Tuning an antibody against a nuclear transport factor 2 family protein

The target was a nuclear transport factor 2 family protein from Sphingomonadaceae: MDPVQTLLAIEAIRNLKARYFYCLDTKDWDGFTQVWAPQMAHEMIAEQQKIAGPREDFVAYVAKALAGVVTVHHGHNPQIEITSPTTARAIWPFVDRLKPGPQAHPGAPELIGYGHYHETYEKSEEAGWQIKTQLVTRLRLDRPGAPGFDHAV

The starting antibody Fv, numbered sequentially along each chain, was: VH: EVQLVESGGGLVQPGGSLRLSCAASGFTISDYSMHWVRQAPGQGLEWVAYINLKERYASYADSVKGRFTISADTSKNTAYLQMNSLRAEDTAVYYCARPQGPIYSREYTGGLAYWGQGTLVTVSS VL: DIQMTQSPSSLSASVGDRVTITCRASQSILYNLAWYQQKPGKAPKLLIYSADDLQSGVPSRFSGSRSGTDFTLTISSLQPEDFATYYCQQYNGLWPPYTFGQGTKVEIK

Structure prediction before any mutation:
Amino acid sequence: MDPVQTLLAIEAIRNLKARYFYCLDTKDWDGFTQVWAPQMAHEMIAEQQKIAGPREDFVAYVAKALAGVVTVHHGHNPQIEITSPTTARAIWPFVDRLKPGPQAHPGAPELIGYGHYHETYEKSEEAGWQIKTQLVTRLRLDRPGAPGFDHAV
Amino acid sequence: EVQLVESGGGLVQPGGSLRLSCAASGFTISDYSMHWVRQAPGQGLEWVAYINLKERYASYADSVKGRFTISADTSKNTAYLQMNSLRAEDTAVYYCARPQGPIYSREYTGGLAYWGQGTLVTVSS
Amino acid sequence: DIQMTQSPSSLSASVGDRVTITCRASQSILYNLAWYQQKPGKAPKLLIYSADDLQSGVPSRFSGSRSGTDFTLTISSLQPEDFATYYCQQYNGLWPPYTFGQGTKVEIK
């Protein structure tokens, strides 16, 4: 594959992931839908979330789950590999923070998560690069201000 | 072999307190979430509470929030349910239960694969 | 909270019958649903997790499926030992509760 085309694909995928975070954190669900391939798979191991099928099902789920929750997602330092003119994969380290508002999950602490997105991408003529599969692994999940409950820690 | 053994049930008057224990063997409780599920006589199952020791987080059903406290002692590999301000509707068999896999593993699901035998709590004057 | 509406509340069937039990979630829970079997005086036993994955040691006549927010437990050929009460449970999201359906009692005709 031509080196210039490879670099352009890498930059397009960086912009795609930036749109993913922006749409997610601003609750732009129409924009969030467009970052996904029409048929997709998503899994978050620590949260026991797994779904495959139409992107609209996943987006509807996320919209409901994050209603009234202020979120901040930052991914960075990606390892991006273009595997063909229309396919790619990446690993994104991330940190996220989820803070429920007064009406969403009253009294629940903020969540601060650390982990990696493991993603694959497909390029279509109509939509460009989109996320095809996403696996989220967590290294750590903190709940600041939650009561301590283990005397041996 | 994974085993969970509940104890501490009994007869108590309304407004009273009891502490249930769930002694675990065959695994380390700090690697798993631990759950309490209850069943009133002739009724269905009701999720009561869980504790996630890695995240130092506990959560409760609305029916018991503010009255029950779940905790654990990792040195004894034992989870606890402190039940205060008991009411007649708290009368039930109380089970402790554990999911299939460790927290953050690919084997982790919310399906409760291991259950104790249950301990009966009766709240009656 | 997510409500799980289980139906029917009871049913009668003969050995060899195909039995179906349904649960409906009040909102999307993806695949985060488990099915349990409970016999009188015993603790519940996990049958199905993740909506359609069979727990180890559970006979292959049991299966689960999902269509949107509708979930089905199927027993393809009812056996005498399948006479029990069945519960679904959702375990969706980062914030509990993880609610159960009301139960379905399966009785032999």

All structures and binding effects here were computed rather than measured, and only experiments could confirm them.

1. The first round tried light Leu94→Val in CDR-L3, where leucine rested against target Glu47 and Leu111. Next to the starting design, the variant was predicted to bind about equally well. Valine kept both contacts and added a hydrogen bond from its backbone to target Arg143, suggesting that either aliphatic side chain could serve. Leucine stayed.

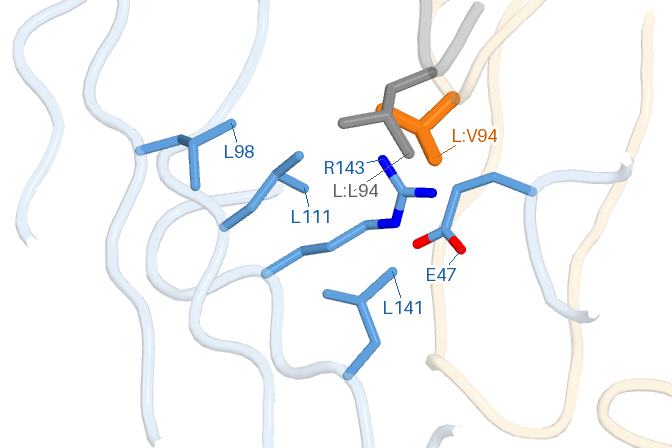
Light Leu94→Val, with the old side chain gray, the new one orange, and target Glu47, Leu98, Leu111, Leu141 and Arg143 blue. These views use one predicted model apiece and draw its polar contacts as dashes; some don't hold up in repeat predictions, and the text doesn't count them.

2. Heavy Tyr50→Asp replaced a CDR-H2 ring that only grazed target Arg143. Modelled engagement of the target persisted essentially unchanged. Aspartate found no lasting partner, and light Asn32 lost its hydrogen bond to the target Gln48 backbone. The position probably contributed little, and the mutation was set aside.

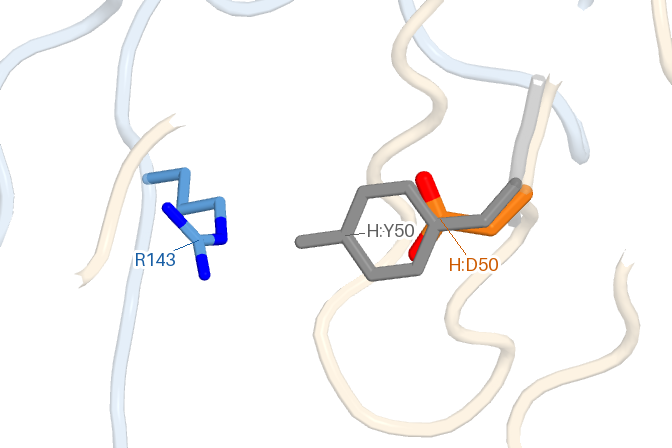
Heavy Tyr50→Asp, shown with target Arg143.

3. Heavy Tyr108→Asn in CDR-H3 came with light Tyr31→His in CDR-L1. The tyrosines had leaned on target Gln48 and Ile51, respectively. The pair was expected to raise affinity greatly, and both mutations were carried forward. Asparagine hydrogen-bonded to target Gln48 and the backbone of Ile45 and Ala46. Histidine lay along target Lys50, Ile51 and Ala52, with a backbone-to-backbone hydrogen bond to Lys50. Smaller polar residues may have let the loops meet the target's exposed backbone more closely, though this round could not divide the credit.

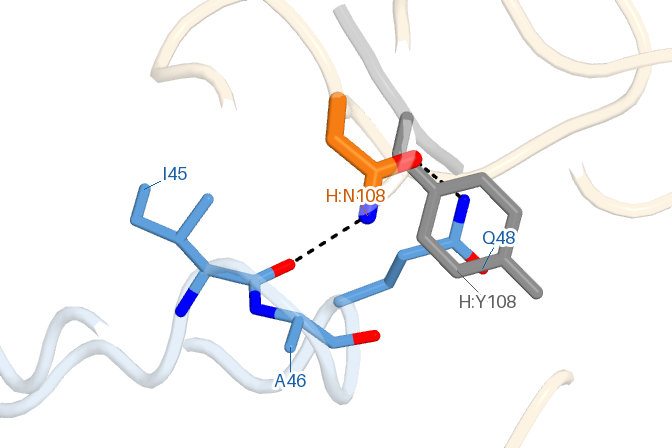
Heavy Tyr108→Asn, shown with target Ile45, Ala46 and Gln48.

4. Heavy Tyr57→Asp in CDR-H2 was paired with heavy Ile103→Trp in CDR-H3. Tyrosine had contacted target Pro109, Arg143 and Ala146, while isoleucine brushed Ile45 and Ala46. What the pair produced was weaker predicted binding than the best design so far, and it was dropped. Aspartate formed a salt bridge with target Arg143 but left Pro109 and Ala146, and tryptophan reached Arg138 and Leu139. Heavy Glu55 lost its own bridge to that arginine, so the new charge may merely have traded one bridge for another while sacrificing packing.

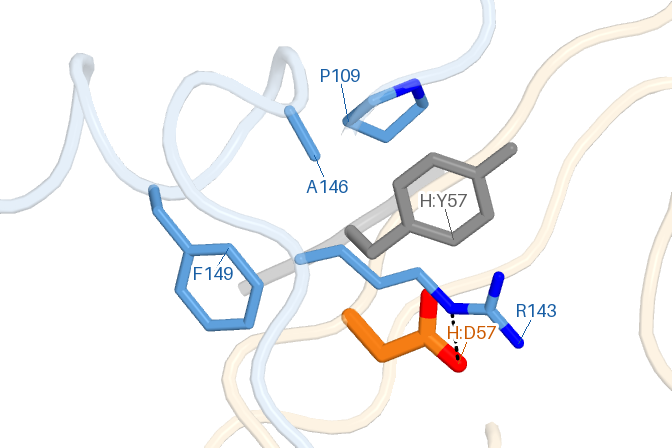
Heavy Tyr57→Asp, shown with target Pro109, Arg143, Ala146 and Phe149.

5. Heavy Asn108→Met changed the residue that hydrogen-bonded to target Ile45, Ala46 and Gln48. Next to the best design so far, this variant was predicted to bind worse. Methionine still touched target Gln48 but made none of those bonds. Asparagine's amide can both donate and accept hydrogen bonds, which likely suited this site better than a nonpolar chain did. Asparagine was retained.

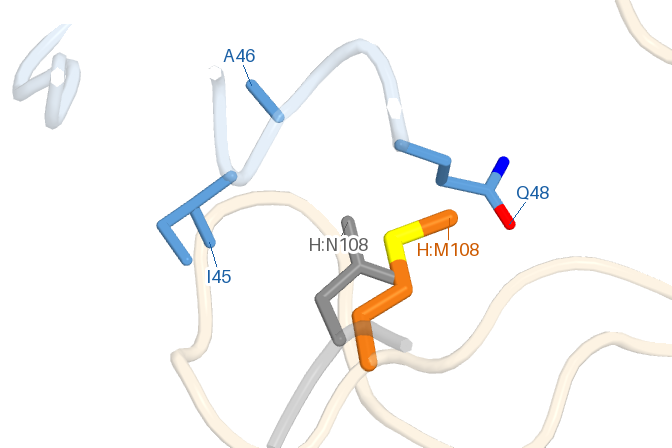
Heavy Asn108→Met, shown with target Ile45, Ala46 and Gln48.

6. Light Leu30→Trp enlarged a CDR-L1 residue that sat among target Gln49, Ile51, Phe58 and Tyr61. Computed engagement waned sharply, and the mutation was discarded. The antibody could not be placed reliably on the target, so there were no new contacts to interpret. The indole ring may simply have been too large for the space.

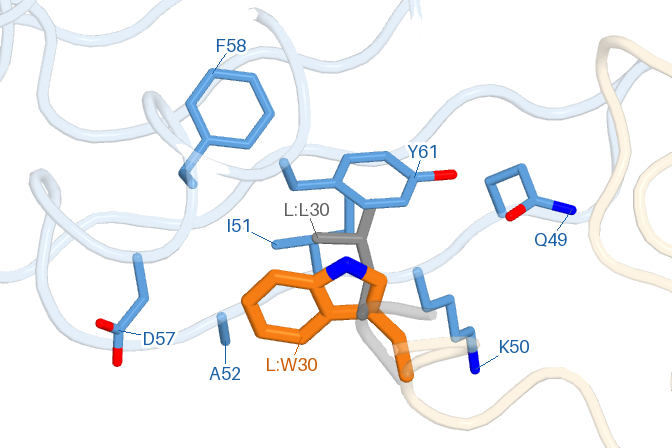
Light Leu30→Trp, shown with target residues including Gln49, Ile51, Phe58 and Tyr61.

7. Heavy Ile103→Gln put a polar side chain where isoleucine had skimmed target Ile45 and Ala46. It was expected to lower affinity, so isoleucine stayed. Glutamine made no persistent contact, and neighbouring heavy Tyr104 lost touch with target Arg138, although the light chain gained hydrogen bonds. Isoleucine may have helped position the loop, but the contacts did not clearly explain the result.

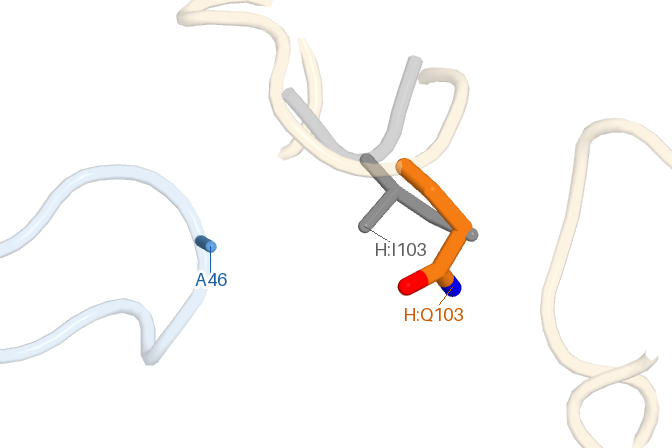
Heavy Ile103→Gln, shown with target Ala46.

8. Light Leu30→Phe introduced a ring where leucine met target Gln49, Ile51, Phe58 and Tyr61. What it produced was much weaker modelled binding, and it was not kept. Phenylalanine held on to only Ile51 and Tyr61 of the target, while light Gln27, Ser28 and His31 all lost packing. That spread of losses suggested that the rigid ring had pushed CDR-L1 out of place.

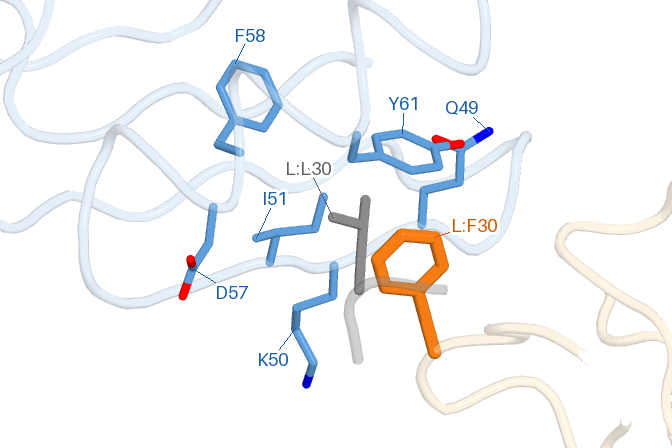
Light Leu30→Phe, shown with target Gln49, Lys50, Ile51, Asp57, Phe58 and Tyr61.

9. Heavy Tyr57→Ile was combined with heavy Tyr104→Phe. The first tyrosine had touched target Pro109, Arg143 and Ala146. The second, in CDR-H3, lay against target Ala46, Arg138, Leu139 and Arg140 and hydrogen-bonded to the Leu141 backbone. Compared with the best design so far, the variant was predicted to bind worse, so both tyrosines remained. Isoleucine missed target Pro109, while phenylalanine kept much of the packing but lost Leu139 and the hydrogen bond. Shorter reach, the missing hydroxyl or both could have been responsible.

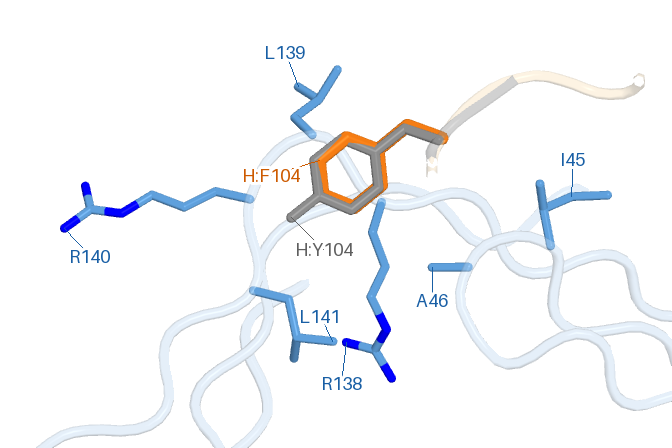
Heavy Tyr104→Phe, shown with target Ile45, Ala46 and Arg138 through Leu141.

10. Light Leu30→Phe appeared together with light Tyr91→Glu in CDR-L3. Leucine had contacted target Gln49, Ile51, Phe58 and Tyr61, and tyrosine had rested on target Gln48. Predicted engagement waned steeply, and neither mutation was adopted. No dependable arrangement of the complex emerged. Since phenylalanine alone had caused a large predicted loss, the effect of glutamate remained unknown.

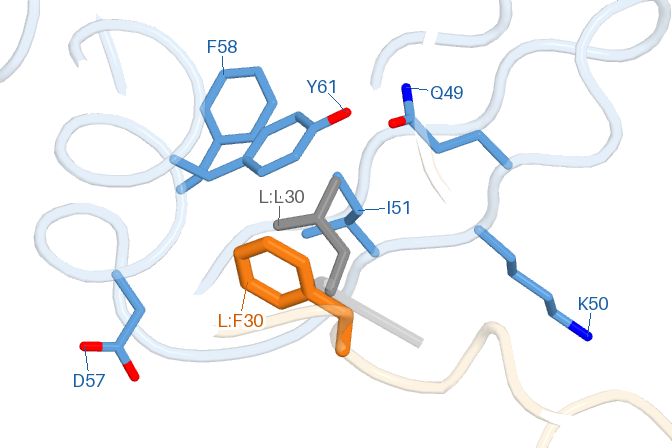
Light Leu30→Phe from the paired mutations, shown with target residues including Gln49, Ile51, Phe58 and Tyr61.

11. Light Leu30→Gly removed the side chain lying against target Gln49, Ile51, Phe58 and Tyr61. The mutation was expected to raise affinity and joined the best design so far. Glycine itself hardly met the target, but light His31 gained a hydrogen bond to the target Ala52 backbone, and light Asn32 gained bonds to target Gln49 and Tyr61. Less bulk or greater backbone freedom probably let these neighbours settle in. A side chain can thus touch the target extensively and still be worth removing.

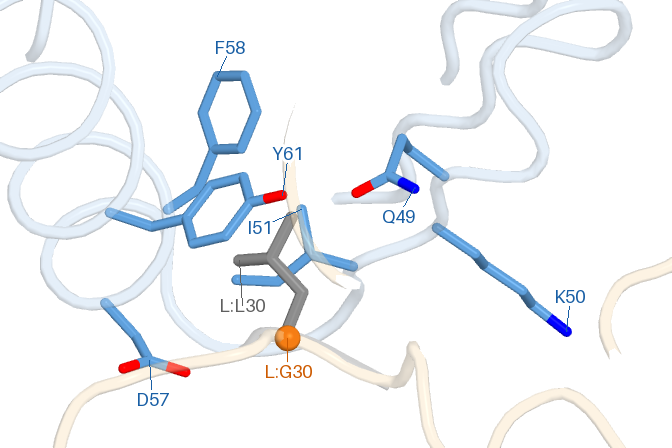
Light Leu30→Gly, shown with target Gln49, Lys50, Ile51, Asp57, Phe58 and Tyr61.

12. Heavy Glu55→Trp in CDR-H2 accompanied light Gly93→Leu in CDR-L3. Glutamate had touched target Leu141 and formed a salt bridge with Arg143, while glycine's backbone hydrogen-bonded to target Gln49. What the pair produced was weaker computed binding, and both were dropped. Tryptophan spread over target Ala46, Glu47 and Leu141, with a backbone bond to Arg143. Leucine kept glycine's bond and added packing against target Glu47 and Gln49. The extra contact may not have repaid the lost salt bridge, or leucine may have strained its loop.

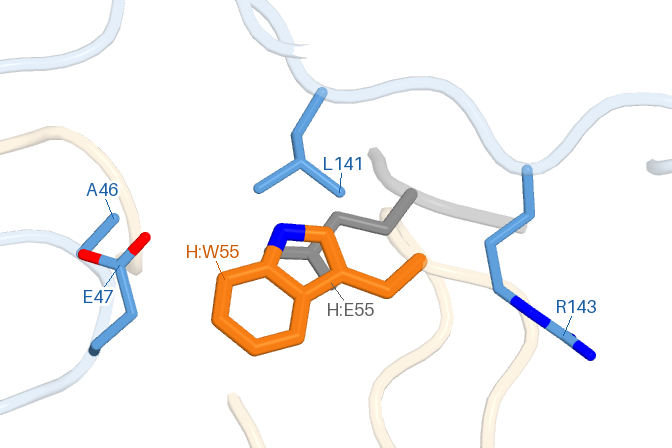
Heavy Glu55→Trp, shown with target Ala46, Glu47, Leu141 and Arg143.

13. Heavy Tyr57→Glu was tried with light Gly30→Val. Tyrosine had covered target Pro109, Arg143 and Ala146, and glycine had grazed target Lys50, Ile51 and Tyr61. Modelled engagement fell a long way, and the pair was discarded. Glutamate formed a salt bridge with target Arg143 but gave up the ring's other partners. Valine pressed against target Ile51 and Tyr61, while light His31 and Asn32 lost their bonds to target Ala52 and Tyr61, respectively. Renewed crowding in CDR-L1 was a plausible contributor, though neither mutation was tested alone.

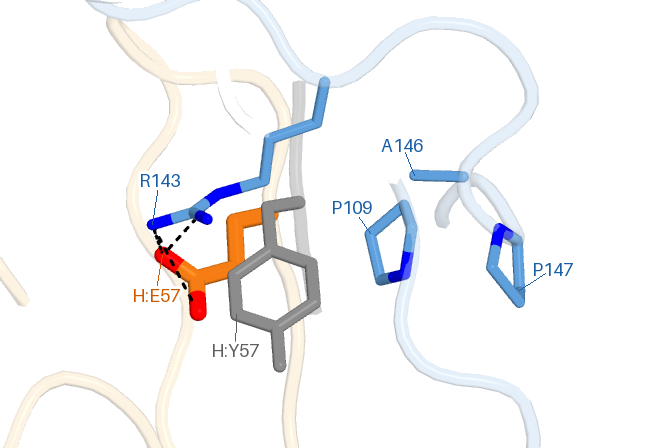
Heavy Tyr57→Glu, shown with target Pro109, Arg143, Ala146 and Pro147.

14. Light Pro97→Thr altered a CDR-L3 residue that had no sustained contact with the target. Next to the best design so far, the variant was predicted to bind better, and it was kept. Threonine also stayed clear of the target, but light Trp95 gained contact with target Pro109, and heavy Arg106 with target Leu135. Releasing proline's backbone constraint may have let the loops adjust, although the evidence was indirect.

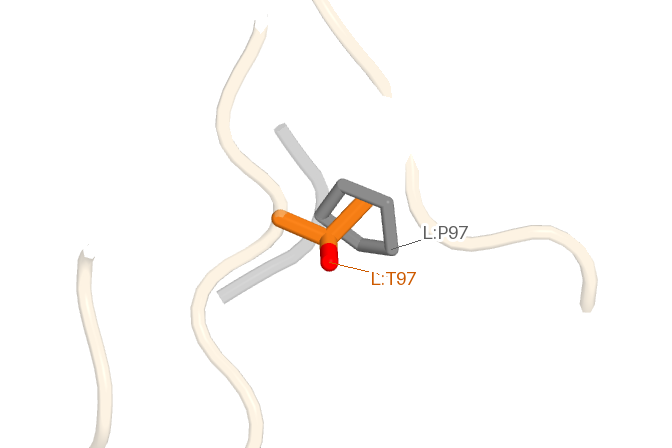
Light Pro97→Thr, with no target residue near enough to be drawn.

The best design overall carried heavy Tyr108→Asn and light Leu30→Gly, Tyr31→His and Pro97→Thr. It was predicted to bind far better than the start, with a confidently modelled interface.

Its sequence was: VH: EVQLVESGGGLVQPGGSLRLSCAASGFTISDYSMHWVRQAPGQGLEWVAYINLKERYASYADSVKGRFTISADTSKNTAYLQMNSLRAEDTAVYYCARPQGPIYSRENTGGLAYWGQGTLVTVSS VL: DIQMTQSPSSLSASVGDRVTITCRASQSIGHNLAWYQQKPGKAPKLLIYSADDLQSGVPSRFSGSRSGTDFTLTISSLQPEDFATYYCQQYNGLWPTYTFGQGTKVEIK

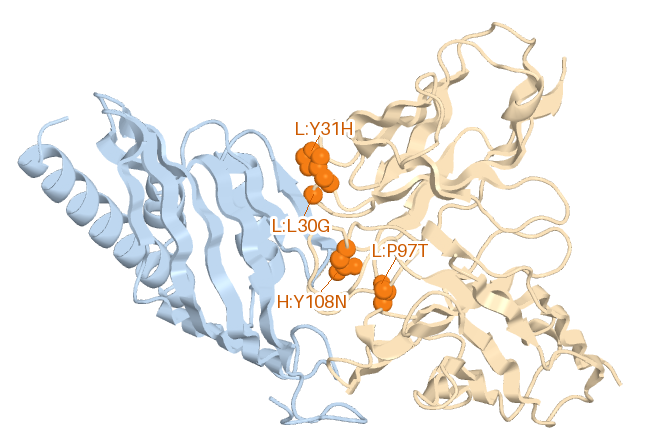
The final complex, with the target pale blue, the binder pale orange and the side chains that differ from the start as orange spheres.

The predictions favored a binder that hydrogen-bonded along the target stretch from Ile45 to Ala52, especially its backbone. A small amide at heavy 108 suited one end, while light His31 and Asn32 served the other. Glycine at light 30 and threonine at light 97 appeared to help indirectly, through the contacts of other residues.

Around that polar centre, the favored design kept aromatic side chains: heavy Tyr104 against target Arg138 through Leu141, heavy Tyr57 against target Pro109 and Arg143, and light Trp95 in the largely nonpolar target patch around Val69, Pro100 and Leu111, beside an aliphatic residue at light 94. Salt bridges joined heavy Glu55, light Asp53 and light Arg66 to target Arg143, Lys50 and Asp57, respectively, although light Trp95, Asp53 and Arg66 were never varied.

The predictions most clearly disfavored aromatic bulk at light 30, followed by methionine at heavy 108 and glutamine at heavy 103. Replacing heavy Glu55, Tyr57 or Tyr104 also looked unfavorable, but that evidence came only from paired mutations.